# Designing a minibinder against a DUF2203 family protein

The target was a DUF2203 family protein from a SAR202 cluster bacterium.

Target sequence: MFTLDGAQNLIPFLKEICSSISPLRNKVKDLNVEIKTLQIRMQGNGGAASHNHLDKLNSDLKSTVTKINEKISDIEAKGIIIKSIDPGLFDFEYVKDGREVYLCWKEGEDNIAYWHEKDTGFAGREKL

Its site was mostly helical, with hydrophobic residues such as Val28, Leu61, Val65 and Ile72 lying among polar and charged ones, and an adjoining strand and loop carrying Ser84, Ile85 and Asp86.

The 63-residue starting binder met this site mainly through its first two helices.

Starting sequence: MEESESEFRRRFAAFSAAFEILRDAGMSIDEALEFLLNKVFTPMSRETRERIVREIRERARKQ

Modelled complex:
């Protein structure tokens, strides 16, 4: 369970992580395009240089995905519930008027200003 | 030897998040599964791999 102040103190951390994930997601997209383009050109008949290039692209893809997973792990380690990474959408377990609810923060919002019932999600957000 | 249900759920969540990223990037279901199972989330027991594949495919069918 979070206090409102405790959750608010984590928003700068979330802003920084969301900012760092966006270029990594773009790199995954670019690497996938490069891999598919090279595979088409090779059609199983590539030489050693082409296979070495494909190996490097796959290695870069693995590294990039691993970096994203490390950042996801950092968020989860603080007890934050990840609903989406891009756009970033995060829930914090909270007690409001004796009931367990979620505080909700979406990437682009200045601070936590909304809560919702556990079963309604983002669409059911109400202002604090 | 067998992973607890709680440990499986945490591993599945991490795998599922990575899977969705690769899918959004344009990989097919099979491409994303093969890459993650063989390159990123290794080593993993055969039982755990088979369960992850089953649950991912079930989730994808409902989408």
């Amino acid at each position: 369970m979070f206090t409102l102040d405790g959750a608010q103190n984590l928003i700068p951390f979330l802003k920084e992580i969301c900012s760092s994930i966006s270029p990594l997601r773009n790199k995954v997209k670019d690497l996938n395009v490069e891999i598919k383009t090279l595979q088409i050109r090779m059609q199983g008949n590539g030489g050693a240089a082409s296979h070495n290039h494909l190996d490097k692209l796959n290695s870069d893809l693995k590294s990039t995905v691993t970096k994203i997973n490390e950042k996801i792990s950092d968020i989860e380690a603080k007890g934050i519930i990840i609903k989406s990474i891009d756009p970033g959408l995060f829930d914090f377990e909270y007690v409001k008027d004796g009931r367990e609810v979620y505080l909700c923060w979406k990437e682009g919002e200045d601070n936590i200003a909304y809560w919702h019932e556990k079963d309604t999600g983002f669409a059911g957000r109400e202002k604090l | 030897m067998e992973e607890s249900e709680s440990e499986f759920r945490r591993r599945f969540a991490a795998f599922s998040a990575a899977f969705e990223i690769l899918r959004d990037a344009g990989m097919s279901i099979d491409e994303a599964l093969e890459f993650l199972l063989n390159k990123v989330f290794t080593p993993m027991s055969r039982e755990t791999r088979e369960r992850i594949v089953r649950e991912i495919r079930e989730r994808a069918r409902k989408q």

Every structure and binding outcome here was computed, and none was measured. Each candidate was made from, and compared with, the best design so far, called the working design.

## Candidate 1

Binder Glu31, in helix 2, formed a salt bridge with target Lys36 and was mutated to Asn. Computed binding went down. Asn31 made no lasting target contact, probably because it was shorter and lacked the negative charge.

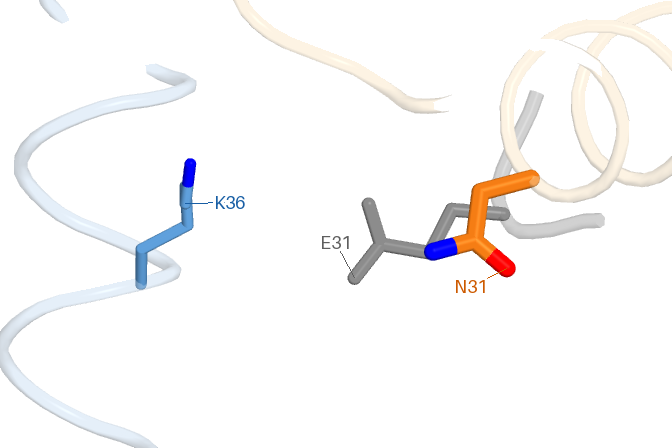
Glu31 to Asn beside target Lys36, with the old side chain gray, the new one orange and target residues blue. Here and below, any dashes link polar atoms that lie close in one sampled model; the text follows the consensus of the predictions, so the two can differ.

## Candidate 2

Two binder mutations came together: Gly26 to Phe, in a loop whose backbone hydrogen-bonded to target Lys36, and Val40 to Thr, which had rested against target Lys62 and Val65. Computed binding held level, so neither was kept. The binder shifted, and Phe26 lay against target Lys29 with a backbone hydrogen bond to Asn32, while Thr40 lost steady contact. Gains and losses may have canceled.

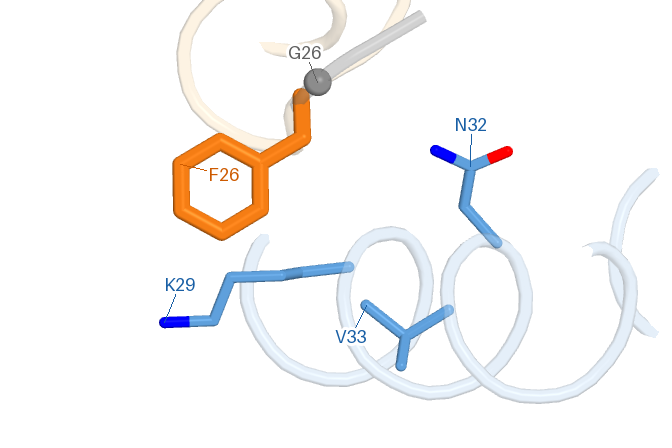
Gly26 to Phe, with target Lys29, Asn32 and Val33.

## Candidate 3

Binder Glu31, the partner of target Lys36, was changed to Lys. This lowered computed binding. Lys31 found no stable partner. Both replacements had removed the salt bridge, suggesting that the negative charge mattered.

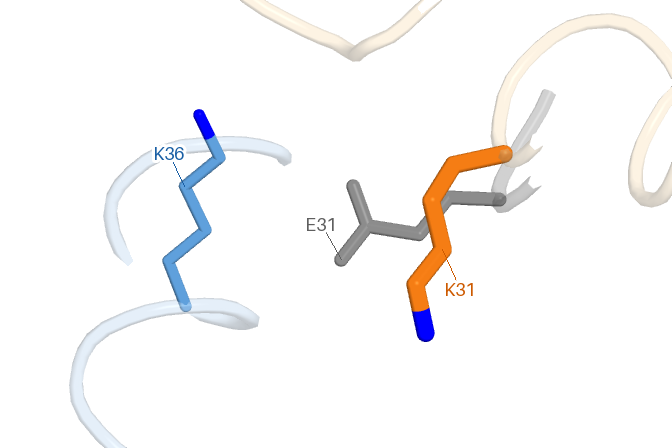
Glu31 to Lys, with target Lys36.

## Candidate 4

The binder's Met27 to Phe altered a loop residue that grazed target Asn32, Lys36 and Leu61, while Val40 to Ile altered the contact with target Lys62 and Val65. Computed binding went up, and this became the working design. Phe27 settled against target Asn32 and Leu61, and Ile40 kept the valine's partners. Fuller hydrophobic packing was a plausible cause, though neither mutation was tested alone.

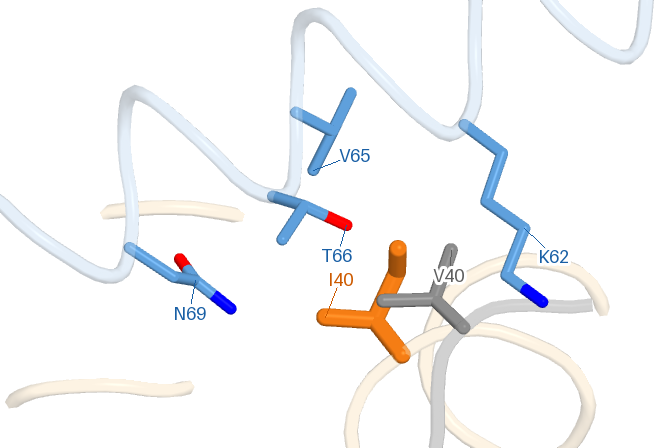
Val40 to Ile, with target Lys62, Val65, Thr66 and Asn69.

## Candidate 5

In helix 1, binder Ala18 lightly touched target Asn69 and Ile72 and was mutated to Val. Computed binding rose sharply, and Val18 joined the working design. It brushed the same residues and also target Val65. The valine may have filled a small gap, but such light contacts did not explain the size of the gain.

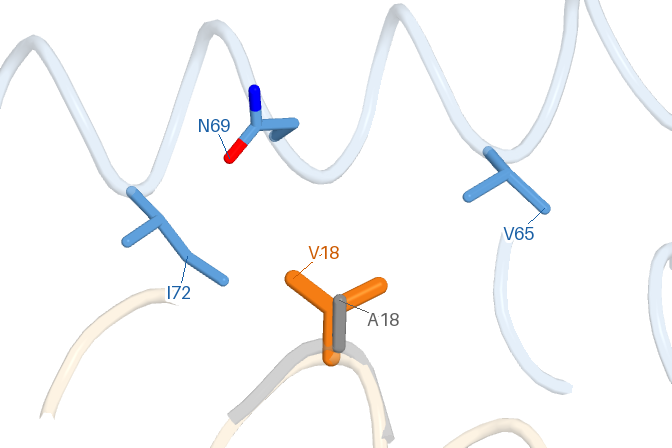
Ala18 to Val, with target Val65, Asn69 and Ile72.

## Candidate 6

Met1 to Ser changed the binder's first residue, which had no persistent target contact. Computed binding was essentially unchanged, and Met1 stayed. The serine was likewise away from the interface.

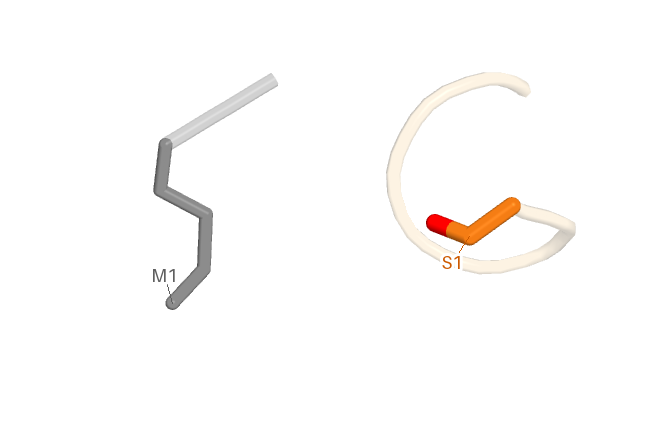
Met1 to Ser, with the old binder laid onto the new pose and no target residue close enough to draw.

## Candidate 7

The binder received Ala14 to Lys, Val18 to Tyr and Gly26 to Thr. The old residues had skimmed the target: Ala14 at Ile72 and Glu76, Val18 at Val65, Asn69 and Ile72, and Gly26 at Asn32 and Lys36. Computed binding fell steeply, and no reliable bound arrangement emerged. Tyrosine may have overfilled a space that suited valine, although any of the mutations could have contributed.

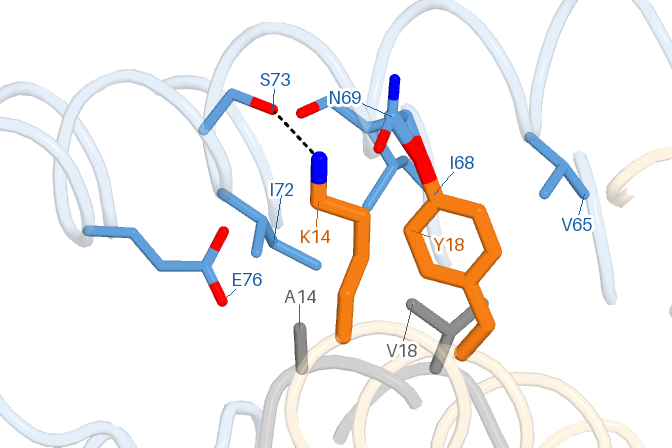
Val18 to Tyr and Ala14 to Lys, with target Val65, Ile68, Asn69, Ile72, Ser73 and Glu76.

## Candidate 8

Binder Phe35, which lay against target Leu61, Lys62 and Val65, became Tyr. The binder's own Lys62, in helix 3 and without steady target contact, became Arg. Computed binding hardly moved, and neither mutation was retained. Tyr35 still met target Leu61 and Val65 and hydrogen-bonded to the backbone of target Lys62, but binder Phe27 lost its packing against target Leu61. Either aromatic ring seemed adequate.

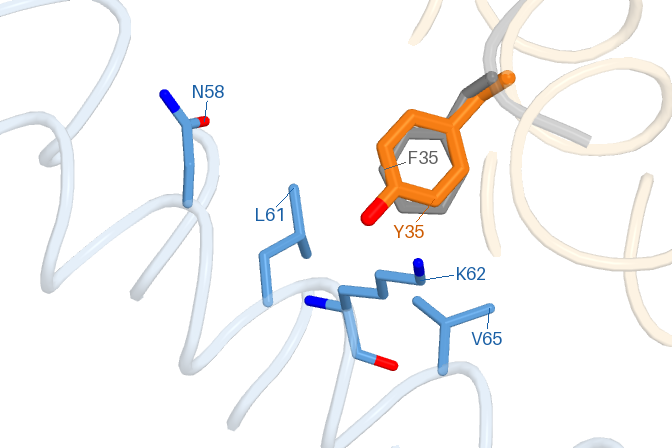
Phe35 to Tyr, with target Asn58, Leu61, Lys62 and Val65.

## Candidate 9

The binder's Lys62 to Arg, at a position clear of the target, was then tried alone. Computed binding stayed about the same, as did the working design. Arg62 made no lasting contact, so it had probably not masked an effect of Tyr35.

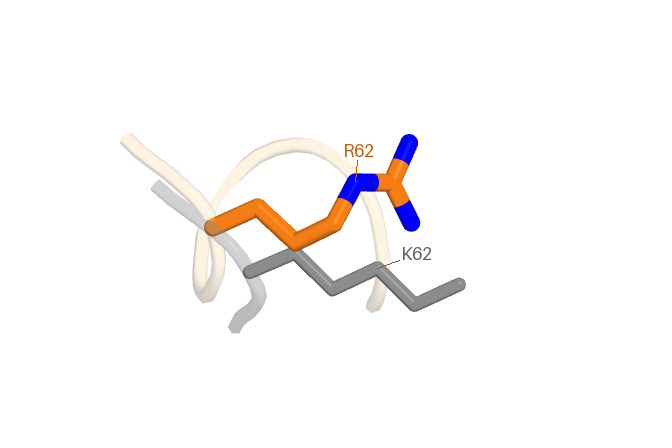
Binder Lys62 to Arg, with no target residue close enough to draw.

## Candidate 10

Binder Leu22, in helix 1, just reached target Val28 and Val65 and was mutated to Ile. Computed binding showed no real change, so Leu22 remained. Ile22 packed against target Val65, and contacts appeared elsewhere without evident benefit. A similar hydrophobic side chain was apparently interchangeable here.

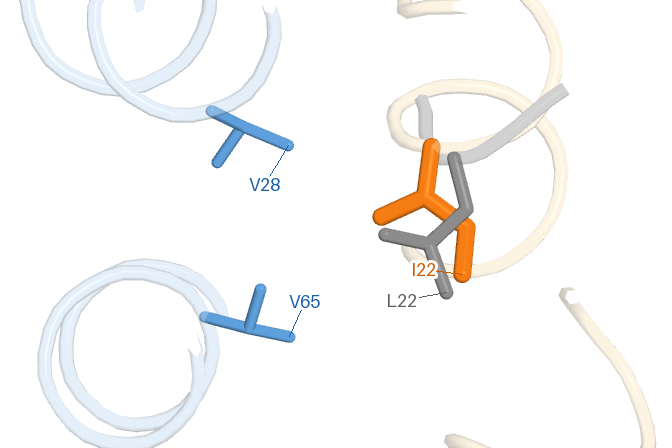
Leu22 to Ile, with target Val28 and Val65.

## Candidate 11

Leu22 to His, near target Val28 and Val65, was combined with Phe35 to Tyr, the binder's contact with target Leu61, Lys62 and Val65. Computed binding dropped heavily, leaving the binder's placement uncertain. Since Tyr35 had been tolerated earlier, the likelier cause was a polar histidine in a hydrophobic setting.

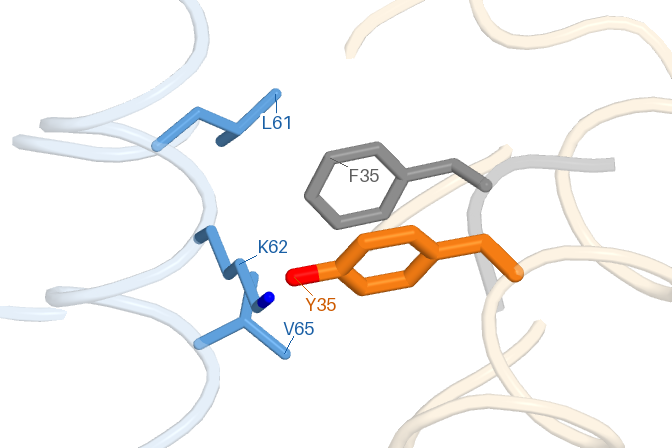
Phe35 to Tyr, with target Leu61, Lys62 and Val65.

## Candidate 12

The binder mutations were Ala25 to Tyr, Phe35 to Met and Lys39 to Asp. Ala25 had nestled against target Val28 and Lys29, with a backbone hydrogen bond to Asn32. Phe35 had covered target Leu61, Lys62 and Val65, and Lys39 had grazed target Lys62. Computed binding went far down.

Tyr25 exchanged target Val28 for Arg25, Met35 lost target Lys62, and Asp39 hydrogen-bonded to target Thr66 and Asn69. Binder Ile21 also came off target Ile68. The new polar contacts may not have repaid the lost packing, but no single mutation could be blamed.

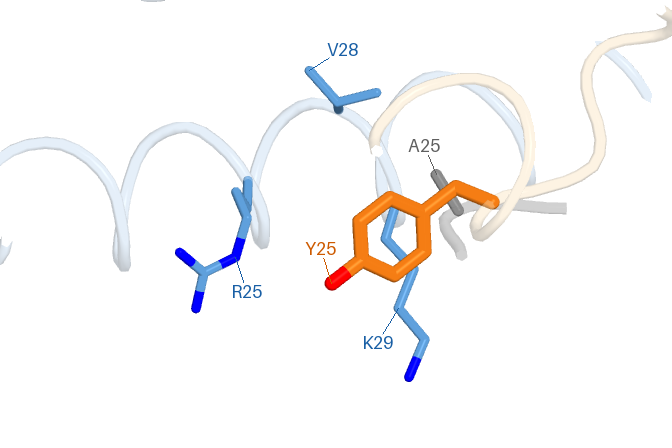
Ala25 to Tyr, with target Arg25, Val28 and Lys29.

## Candidate 13

Binder helix 1 received Ala13 to Ile, Ala14 to Met and Ile21 to Pro. Ala13 had brushed target Glu76 and Ile82, Ala14 had brushed target Ile72 and Glu76, and Ile21 had packed against target Arg25, Ile68 and Ile85. A large fall in computed binding followed, with no dependable docking. Proline, which disrupts helices, was the main suspect, though it was not isolated.

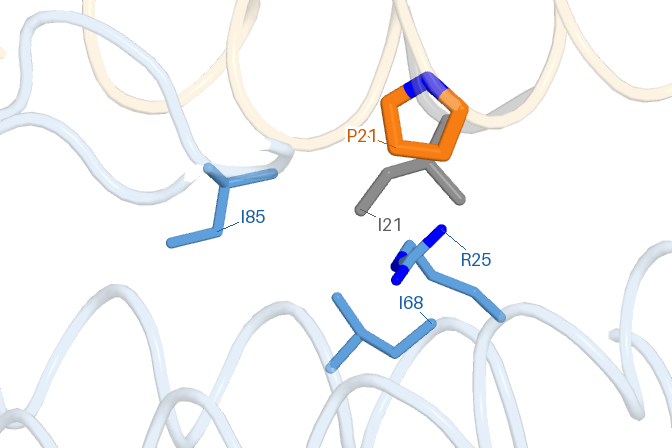
Ile21 to Pro, laid onto the earlier design's pose, with target Arg25, Ile68 and Ile85.

## Candidate 14

Binder Leu22, near target Val28 and Val65, and binder Phe27, against target Asn32 and Leu61, were both mutated to Ser. Computed binding went down sharply, and the complex could not be modeled with confidence. Small polar side chains probably stripped hydrophobic packing from the interface or the binder's own core.

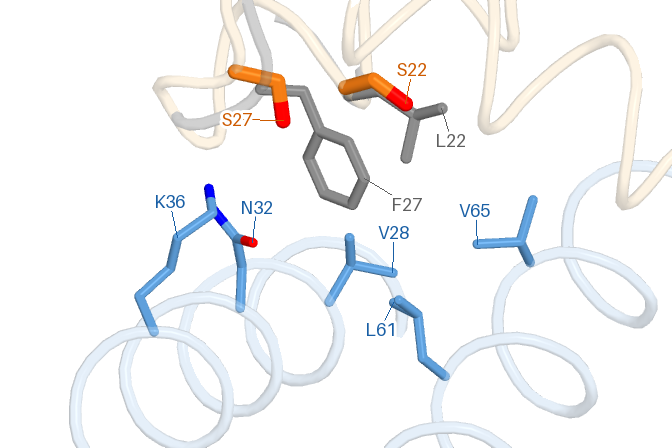
Phe27 to Ser and Leu22 to Ser, laid onto the earlier design's pose, with target Val28, Asn32, Lys36, Leu61 and Val65.

## Candidate 15

The binder took Gly26 to Ala, Phe27 to Arg and Leu36 to Phe. Gly26 had skimmed target Asn32 and Lys36, Phe27 had rested on target Asn32 and Leu61, and Leu36 had just reached target Val65. Computed binding plunged, and no trustworthy placement was found. Arginine may have suited neither the target's hydrophobic Leu61 nor its positive Lys36, but the other mutations could have shared responsibility.

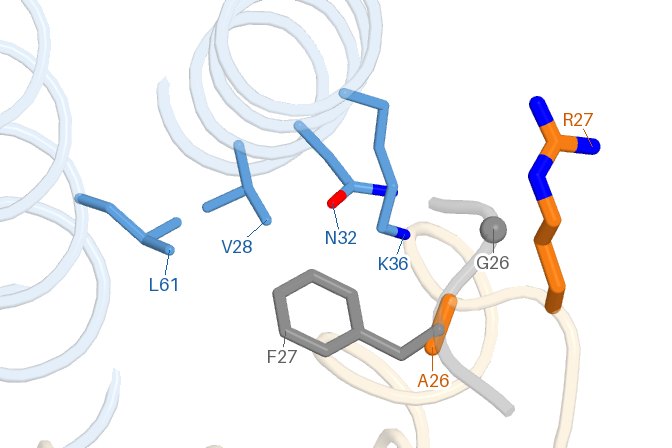
Phe27 to Arg and Gly26 to Ala, laid onto the earlier design's pose, with target Val28, Asn32, Lys36 and Leu61.

## Candidate 16

The binder mutations were Ala14 to Ile, Asp24 to Asn and Glu34 to Asp. Ala14 had lightly touched target Ile72 and Glu76, Asp24 had sat near the like-charged target Asp86, and Glu34 had no steady contact. Computed binding went up, and all three entered the working design.

Ile14 packed against target Ile72, Ser73 and Glu76, Asn24 hydrogen-bonded to target Asp86, and Asp34 stayed out of contact. Binder Glu20 also gained a hydrogen bond to target Ser84. Added packing and relief of charge repulsion were both plausible causes, but could not be separated.

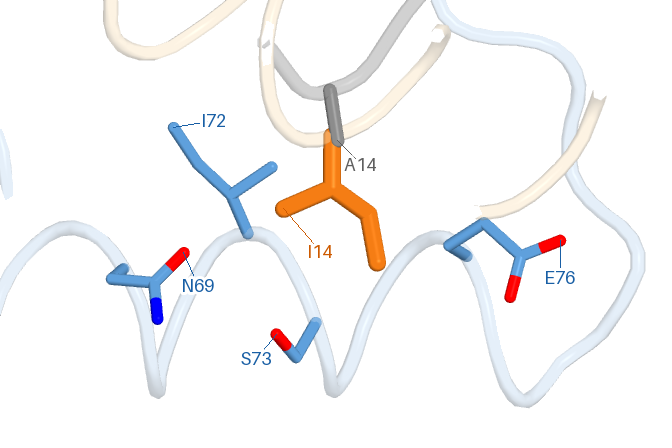
Ala14 to Ile, with target Asn69, Ile72, Ser73 and Glu76.

## The resulting design

Candidate 16 was the best overall, carrying Ile14, Val18, Asn24, Phe27, Asp34 and Ile40. Its interface was confidently modeled, and its computed binding was far above that of the starting binder.

Final sequence: MEESESEFRRRFAIFSAVFEILRNAGFSIDEALDFLLNKIFTPMSRETRERIVREIRERARKQ

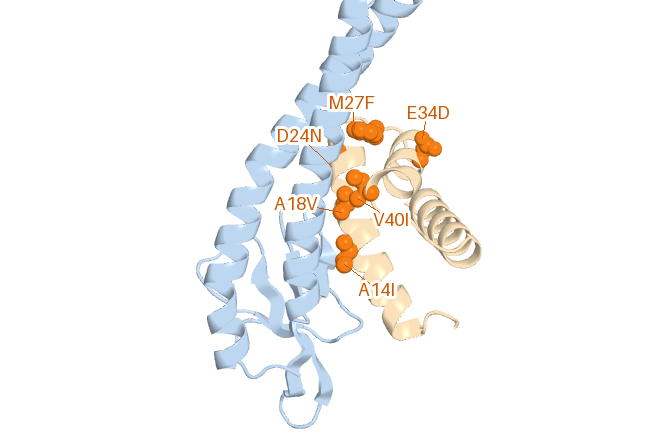
The final complex, with the target pale blue, the binder pale orange and side chains that differ from the start as orange spheres.

## What the target wanted from a binder

The predictions favored a hydrophobic binder face, with Ile14, Ala17, Val18 and Ile21 along target Ile68, Asn69, Ile72 and Ile85, and Phe27, Phe35, Ile40 and Phe41 covering target Leu61, Val65 and Asn69. Small Ala25 fitted against target Val28 and Lys29. The clearest single gain was valine at binder position 18, while position 22 accepted Leu or Ile, and position 35 Phe or Tyr.

Among polar contacts, the predictions favored an acidic binder residue 31 opposite target Lys36. The best design also placed neutral Asn24 beside target Asp86 and Glu20 against target Ser84 and the following backbone.

They disfavored losing the salt bridge to target Lys36. Less certainly, because these mutations came in groups, they argued against bulky rings at binder positions 18 and 25, polar or charged residues at 22 and 27, and proline within helix 1.